Biochemist: The target is a carbohydrate-binding family 25 protein from Syntrophomonadaceae, possibly a single domain of it: MASEIRMQGGVVASPYPVNTGENLKIIYNGLLAQSGADRVFLHMGYGPSTHWASIHDQEMMRTDRGFETTLKVERPDRINFCFKDSANNWDNNNGMNWSV

Our starting nanobody, numbered straight along its chain, is: DVQLVESGGGLVQPGGSLRLSCAASESISINVMNAWYRQGPGEQRELVAVILSDGKIRYADSVKGRFTISRDNAKNMVYLLMSNLRPEDTAVYYCNRNPHRPWGQGTQVTVSS

Computed backbone of the complex, before any changes:
């Protein structure tokens, strides 16, 4: 049974911890979802939280829990992320972002 | 990358007012989300006020009724009008238009008698 972590700002990640090579599911129901965004993208990068590498956007699927996506963890580094919509808004967890 | 410059901070007595300004180094032709953050001594950075791209505004509970965010798209400026300031508002204030760009130097606000 995979463990999950519930983070502030409406984010759930599973499994936690996640290993390189595994799939990580992210569920988001925060500011953008509650503000009526029609499309939400996971915006992510690897490495130190002050210097994201290999930045990637991935569109999330709307569900009854908000927005969801699954990504393959390709590096052993910390994964940093936040969320964007199609109208140039973002939710960065009050400036802290999220990490796993 | 666009550089953002904060200004307008200073030393003010409790109950006082300040207006912070955020100027972008480049002109941007599209509306984007604008936000003010602050970081007090020994604290994590927190969101203070935000204007979404469609103009909707949200405030942190700690500043509702005291702070006003506004935007002048013609001048590419964003403002934070702070009134009825309290010692706990003492912080470095930052503006940002990107979720994780390097933060600028900010502008120091100190509320002290």
């Amino acid at each position: 049974m995979a463990s999950e972590i519930r983070m502030q700002g409406g984010v759930v990640a599973s499994p936690y911890p996640v290993n390189t090579g595994e799939n990580l599911k992210i569920i988001y129901n925060g500011l953008l979802a509650q503000s009526g965004a029609d499309r939400v993208f996971l915006h992510m990068g690897y490495g130190p939280s002050t210097h994201w590498a290999s930045i990637h956007d991935q569109e999330m699927m709307r569900t009854d829990r908000g927005f969801e996506t699954t990504l393959k963890v390709e590096r052993p580094d910390r994964i940093n992320f936040c969320f964007k919509d199609s109208a140039n808004n973002w939710d960065n967890n009050n400036g802290m972002n999220w990490s796993v | 990358d666009v550089q953002l410059v904060e200004s307008g901070g200073g030393l003010v007595q409790p109950g006082g007012s300040l207006r912070l300004s955020c100027a972008a180094s480049e002109s941007i032709s599209i509306n984007v989300m604008n936000a003010w953050y602050r970081q007090g001594p020994g604290e994590q950075r927190e969101l203070v006020a935000v204007i979404l791209s469609d103009g909707k505004i949200r405030y942190a509970d700690s500043v509702k009724g005291r702070f006003t965010i506004s935007r002048d798209n013609a001048k590419n400026m964003v403002y934070l009008l702070m009134s009825n300031l309290r010692p706990e508002d003492t912080a470095v204030y930052y503006c940002n238009r990107n979720p994780h760009r390097p933060w600028g130097q900010g502008t120091q606000v100190t509320v002290s008698s």

How does it sit?

Structural biologist: It has no reliable predicted position on the target. Every structure and binding effect here is computed, not measured.

Biochemist: The first round is R58V, in the binder's CDR2, where Arg58 has no defined partner. Is binding up, down or flat?

Structural biologist: Sharply up, by prediction, so this becomes the baseline. Val58 rests against the target's helical Leu31, which probably suits a compact hydrophobic neighbour better than a long, charged one.

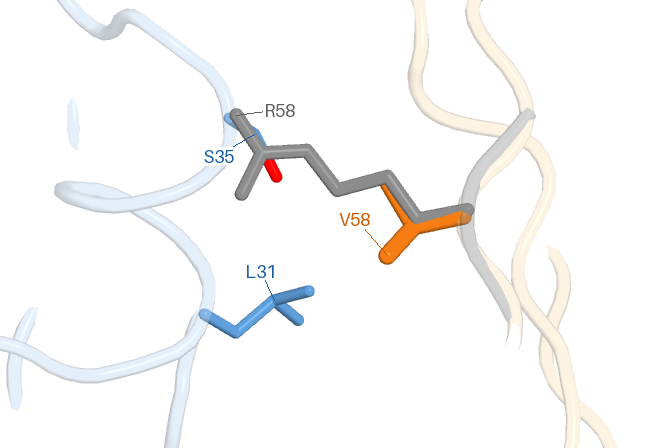
R58V near the target's Leu31 and Ser35, with the old side chain overlaid in gray, the new one orange and target residues blue. Throughout, dashed lines are the polar contacts of just the one model drawn; a bond that most other predictions lack is treated as absent in the text.

Biochemist: Next is S53P/V58L/P99A. Besides Val58's contact, Ser53 in CDR2 hydrogen-bonds to the target's Asn89 and Ala87 backbone, and Pro99 in CDR3 lies against its Trp90. What happens to recognition?

Structural biologist: Predicted recognition suffers badly, and no dependable pose remains. Proline lacks serine's hydroxyl and backbone NH, though any of the changes could be responsible.

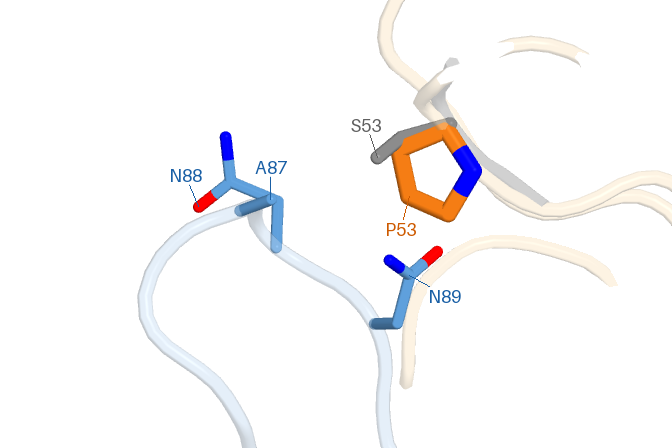
S53P overlaid beside the target's Ala87, Asn88 and Asn89.

Biochemist: P99G/H100W replaces that proline and His100, which has no consistent partner. Does it bind more or less avidly?

Structural biologist: Much less avidly, the prediction says, with no settled placement. Glycine may loosen CDR3, but the two effects can't be separated.

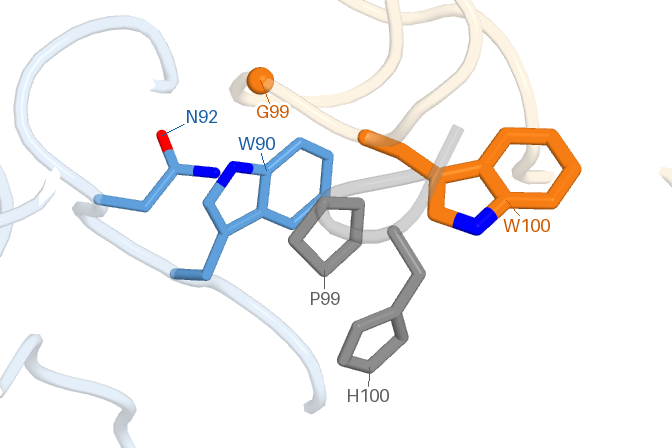
P99G/H100W overlaid near the target's Trp90 and Asn92.

Biochemist: Does S53N alone, replacing the serine bonded to the target's Ala87 and Asn89, make a better binder?

Structural biologist: No, a far worse one is predicted, without a clear pose. Asparagine can hydrogen-bond, but its longer amide may not fit where the hydroxyl does.

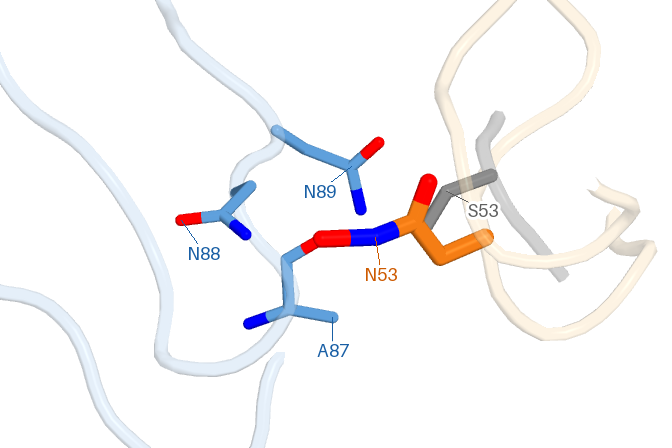
S53N with the target's Ala87, Asn88 and Asn89.

Biochemist: Would V58Y, at the contact with the target's Leu31, hurt the grip?

Structural biologist: Yes, modelled binding weakens greatly and the placement becomes uncertain. The ring is probably too bulky here.

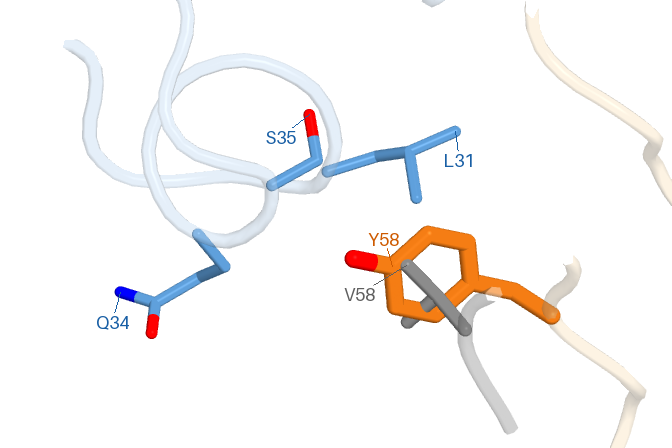
V58Y with the target's Leu31, Gln34 and Ser35.

Biochemist: V50T/V58F/R97E changes Val58 too, plus Val50 in CDR2 and Arg97 in CDR3, which graze the target's Leu31 and Trp90 respectively. Up, down or flat?

Structural biologist: Far down in the prediction, with no trustworthy pose. That fits position 58 disliking rings, though the added hydroxyl or reversed charge could contribute.

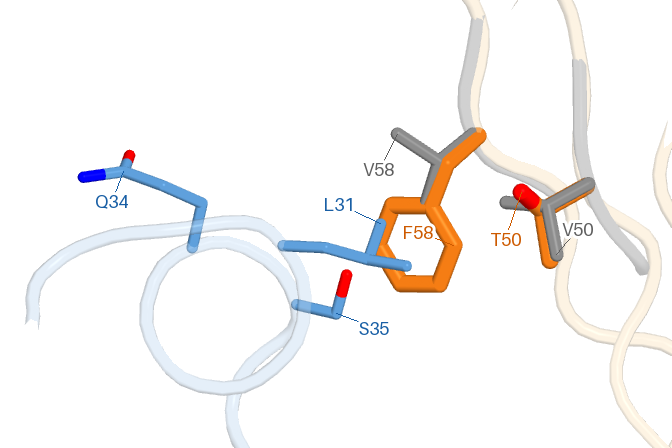
V58F and V50T overlaid near the target's Leu31, Gln34 and Ser35.

Biochemist: The binder's Leu52, in CDR2, leans on the target's Asn89. How does L52S affect recognition?

Structural biologist: Computed recognition suffers heavily, and the binder finds no definite seat. Serine probably offers too little nonpolar surface.

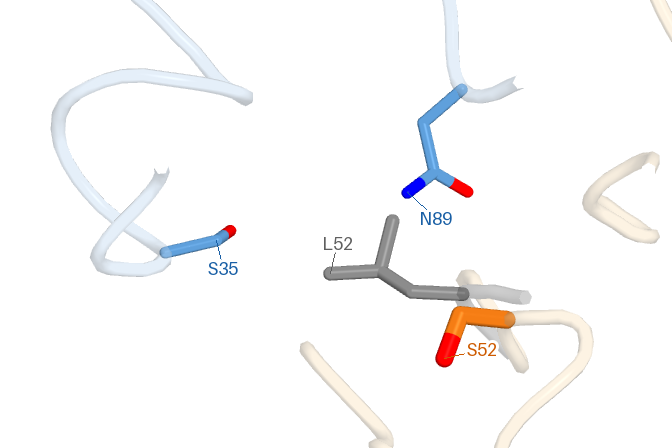
L52S overlaid beside the target's Ser35 and Asn89.

Biochemist: L52F/H100W enlarges that leucine and the partnerless histidine. More or less avid?

Structural biologist: Apparently neither; predicted binding is about level, so the baseline stays. Phe52 reaches the target's Leu31, Leu32, Ser35 and Asn89, and Trp100 meets its His43, Trp52, Cys82 and Trp90. Why those extra contacts bring no gain is unclear.

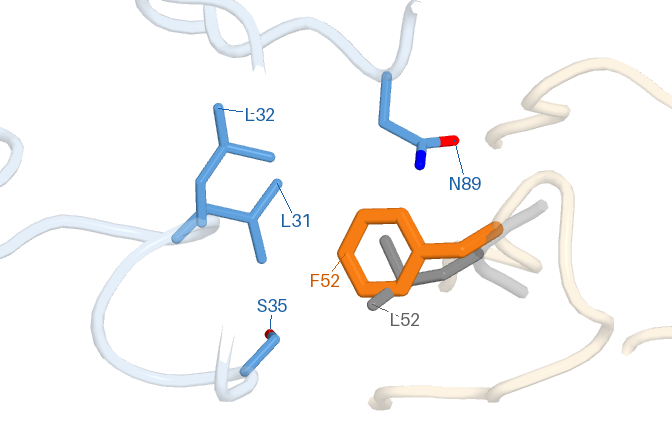
L52F with the target's Leu31, Leu32, Ser35 and Asn89.

Biochemist: S53G/R97Y/P99M alters the hydrogen-bonding serine and the arginine and proline beside the target's Trp90. A better binder?

Structural biologist: No, much worse by prediction, with its position unresolved. Losing the hydroxyl is one plausible cause among several.

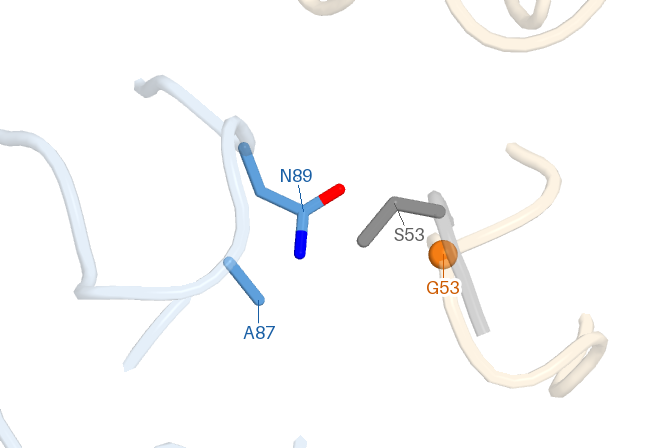
S53G overlaid near the target's Ala87 and Asn89.

Biochemist: Would L52H/R97Y hurt the grip? Leu52 touches the target's Asn89, while Arg97 only brushes its Trp90.

Structural biologist: Yes, expected binding drops steeply, and no convincing pose emerges. Histidine may be too polar at 52, but Tyr97 could also be responsible.

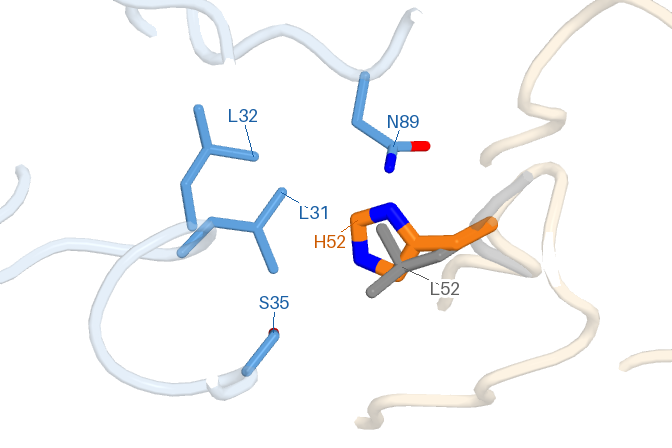
L52H overlaid by the target's Leu31, Leu32, Ser35 and Asn89.

Biochemist: Now M33Q/L52F/P99G. Met33, in CDR1, touches the target's Asn89 and Trp90, which Leu52 and Pro99 respectively also contact. Which way does binding go?

Structural biologist: Far down, as modelled, with no reliable placement. Phe52 is tolerated alongside Trp100, so perhaps the trouble is disturbing both supports for the target's Trp90.

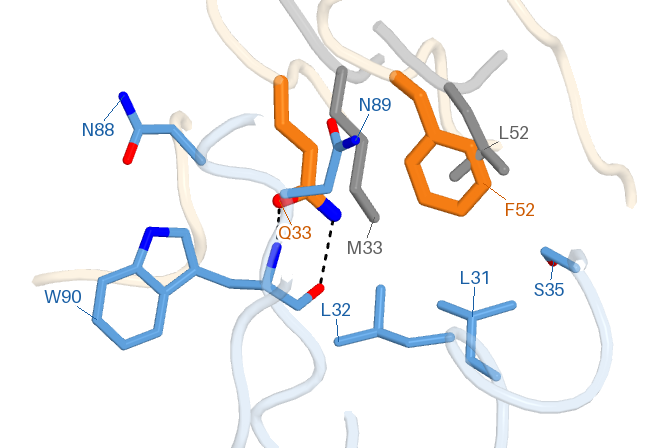
M33Q and L52F with the target's Leu31, Leu32, Ser35, Asn88, Asn89 and Trp90.

Biochemist: What does M33I alone, at that same contact with the target's Asn89 and Trp90, do to recognition?

Structural biologist: Predicted recognition suffers severely, leaving the pose undefined. Isoleucine is hydrophobic too, so I suspect shape: it branches near the backbone, whereas methionine is slender and flexible.

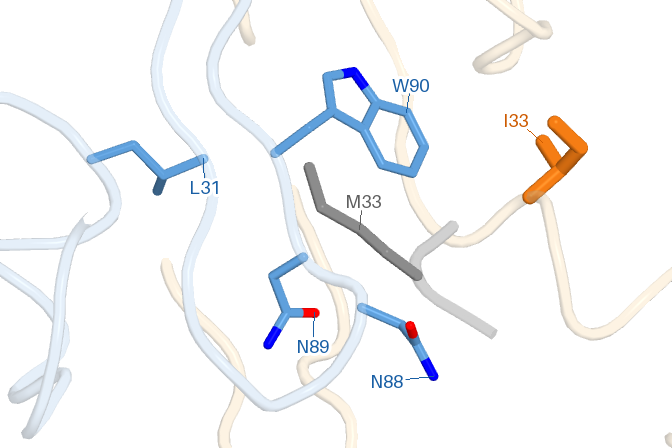
M33I overlaid near the target's Leu31, Asn88, Asn89 and Trp90.

Biochemist: L52F/N98Y replaces the leucine against the target's Asn89 and CDR3's Asn98, which skims its Trp90. More or less avid?

Structural biologist: Less avid, the prediction suggests. Phe52 meets the target's Leu31, Ser35 and Asn89, but Tyr98 finds no lasting partner. The tyrosine may be the cost, though it isn't tested alone.

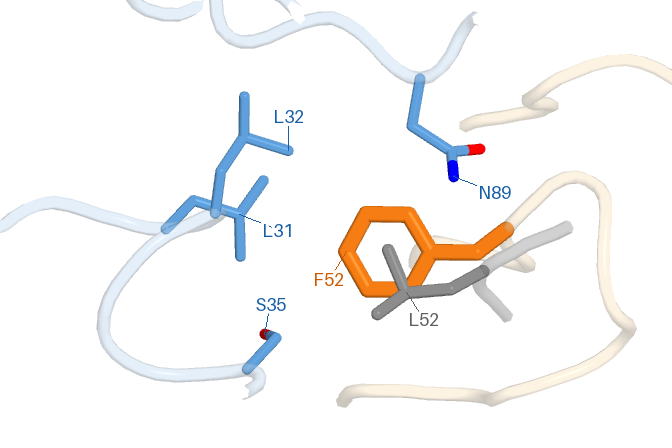
L52F with the target's Leu31, Leu32, Ser35 and Asn89.

Biochemist: Does M33Q/S53T/H100W make a better binder? Met33 touches the target's Asn89 and Trp90, Ser53 bonds to its Ala87 and Asn89, and His100 has no regular contact.

Structural biologist: Yes, by prediction, and all three enter the baseline. Gln33 stays against the target's Asn89 and hydrogen-bonds to its Trp90 backbone. Thr53 keeps serine's bonds and adds packing against the target's Asn88 and Asn89. Trp100 settles against its His43, Trp52, Cys82 and Trp90. Extra bonding and aromatic packing could both help, but no single change can take the credit.

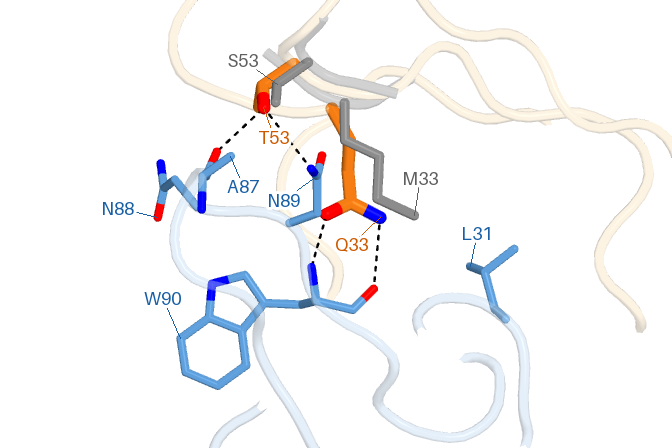
S53T and M33Q with the target's Leu31, Ala87, Asn88, Asn89 and Trp90.

Biochemist: Would L52N/T53N/W100I hurt the grip? It replaces both CDR2 residues on the target's Asn89 and the tryptophan against its aromatic patch.

Structural biologist: Yes, computed binding weakens drastically, and the pose is no longer credible. Asn53 is already unfavorable alone, and the other changes remove packing surface.

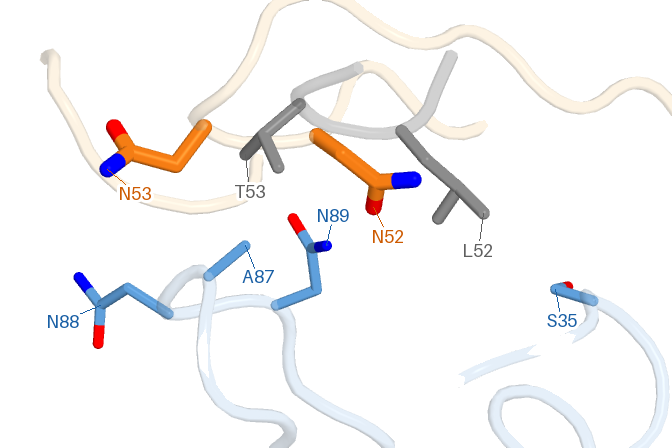
T53N and L52N near the target's Ser35, Ala87, Asn88 and Asn89.

Biochemist: Then L52F/P99G. Leu52 rests on the target's Asn89; Pro99 now touches its Trp90 and Asn92, with a backbone hydrogen bond to the latter. Up, down or flat?

Structural biologist: Up in the prediction, and both join the baseline. Phe52 spans the target's Leu31, Leu32, Ser35 and Asn89. Gly99 keeps the backbone bond but loses proline's packing, and Trp100 leaves the target's His43. Both changes also appear in poorer variants, so context seems decisive: M33Q/L52F/P99G differs from this design only in lacking Thr53 and Trp100.

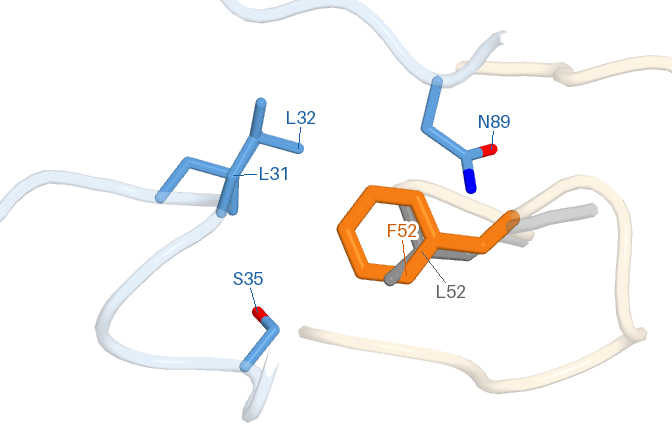
L52F with the target's Leu31, Leu32, Ser35 and Asn89.

Biochemist: How does Q33F/G99H/R101N affect recognition? Gln33 engages the target's Asn89 and Trp90, Gly99 bonds to its Asn92, and CDR3's Arg101 grazes its Thr50.

Structural biologist: Modelled recognition suffers greatly, with no secure placement. Phenylalanine cannot make glutamine's side-chain bond, and either new ring might crowd the interface, but the cause isn't isolated.

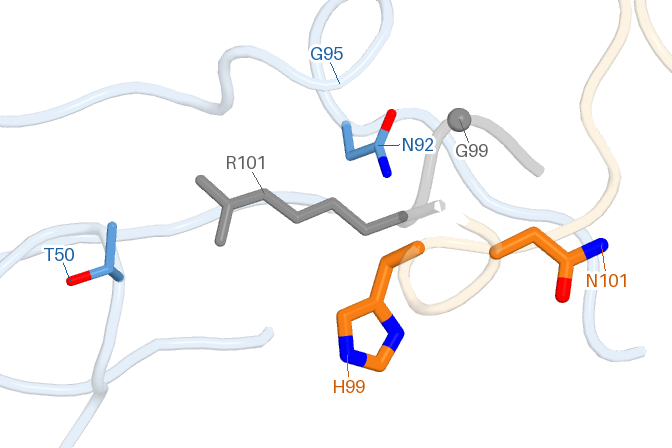
G99H and R101N overlaid near the target's Thr50, Asn92 and Gly95.

Biochemist: F52E swaps the ring spanning the target's helix and Asn89 for an acid. More or less avid?

Structural biologist: Much less avid, as predicted, and without a firm pose. Putting a charge against leucines is probably costly.

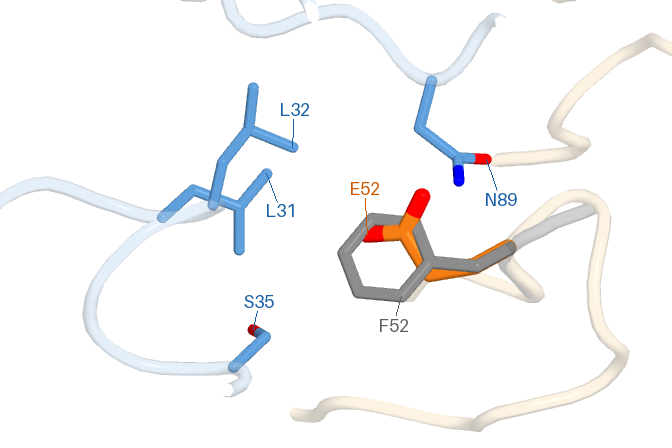
F52E overlaid by the target's Leu31, Leu32, Ser35 and Asn89.

Biochemist: Which design is best overall?

Structural biologist: The one carrying M33Q/L52F/S53T/R58V/P99G/H100W: DVQLVESGGGLVQPGGSLRLSCAASESISINVQNAWYRQGPGEQRELVAVIFTDGKIVYADSVKGRFTISRDNAKNMVYLLMSNLRPEDTAVYYCNRNGWRPWGQGTQVTVSS

Its predicted binding far exceeds the start's, though the interface is modelled with only moderate confidence.

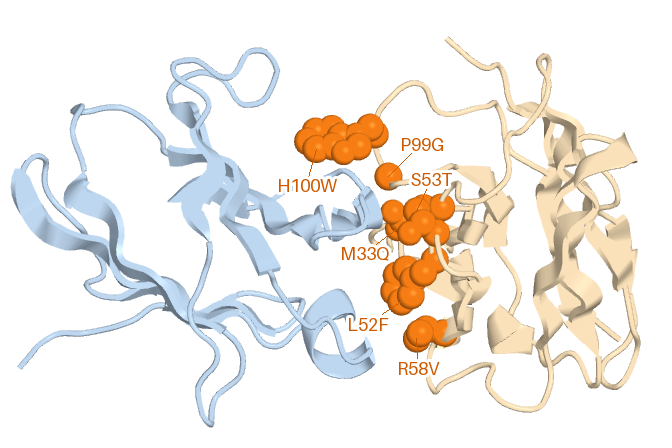
The final complex, with the target pale blue, the binder pale orange and side chains differing from the start as orange spheres.

Biochemist: So what does this target want from a binder?

Structural biologist: The predictions favor hydrophobic cover for its helix around Leu31, from a compact valine at binder position 58, leucine or phenylalanine at 52, and framework Leu47. Binder Lys56 adds a bond to the target's Ser35 backbone.

For the target's Ala87 to Trp90 stretch, they favor a small hydroxyl side chain at 53 and an unbranched methionine or glutamine at 33. In CDR3, the best design sets Trp100 against the target's Trp52, Cys82 and Trp90, while the backbones of Asn98 and Gly99 bond to its Asn92. Framework Tyr37 and Arg45 engage the target's Asn94, and Gln44 its Met96.

They disfavor arginine or a bulky ring at 58, small polar or acidic residues at 52, asparagine at 53 and isoleucine at 33. Gln33, Phe52, Gly99 and Trp100 are favored together with Thr53, and shouldn't be assumed to help separately.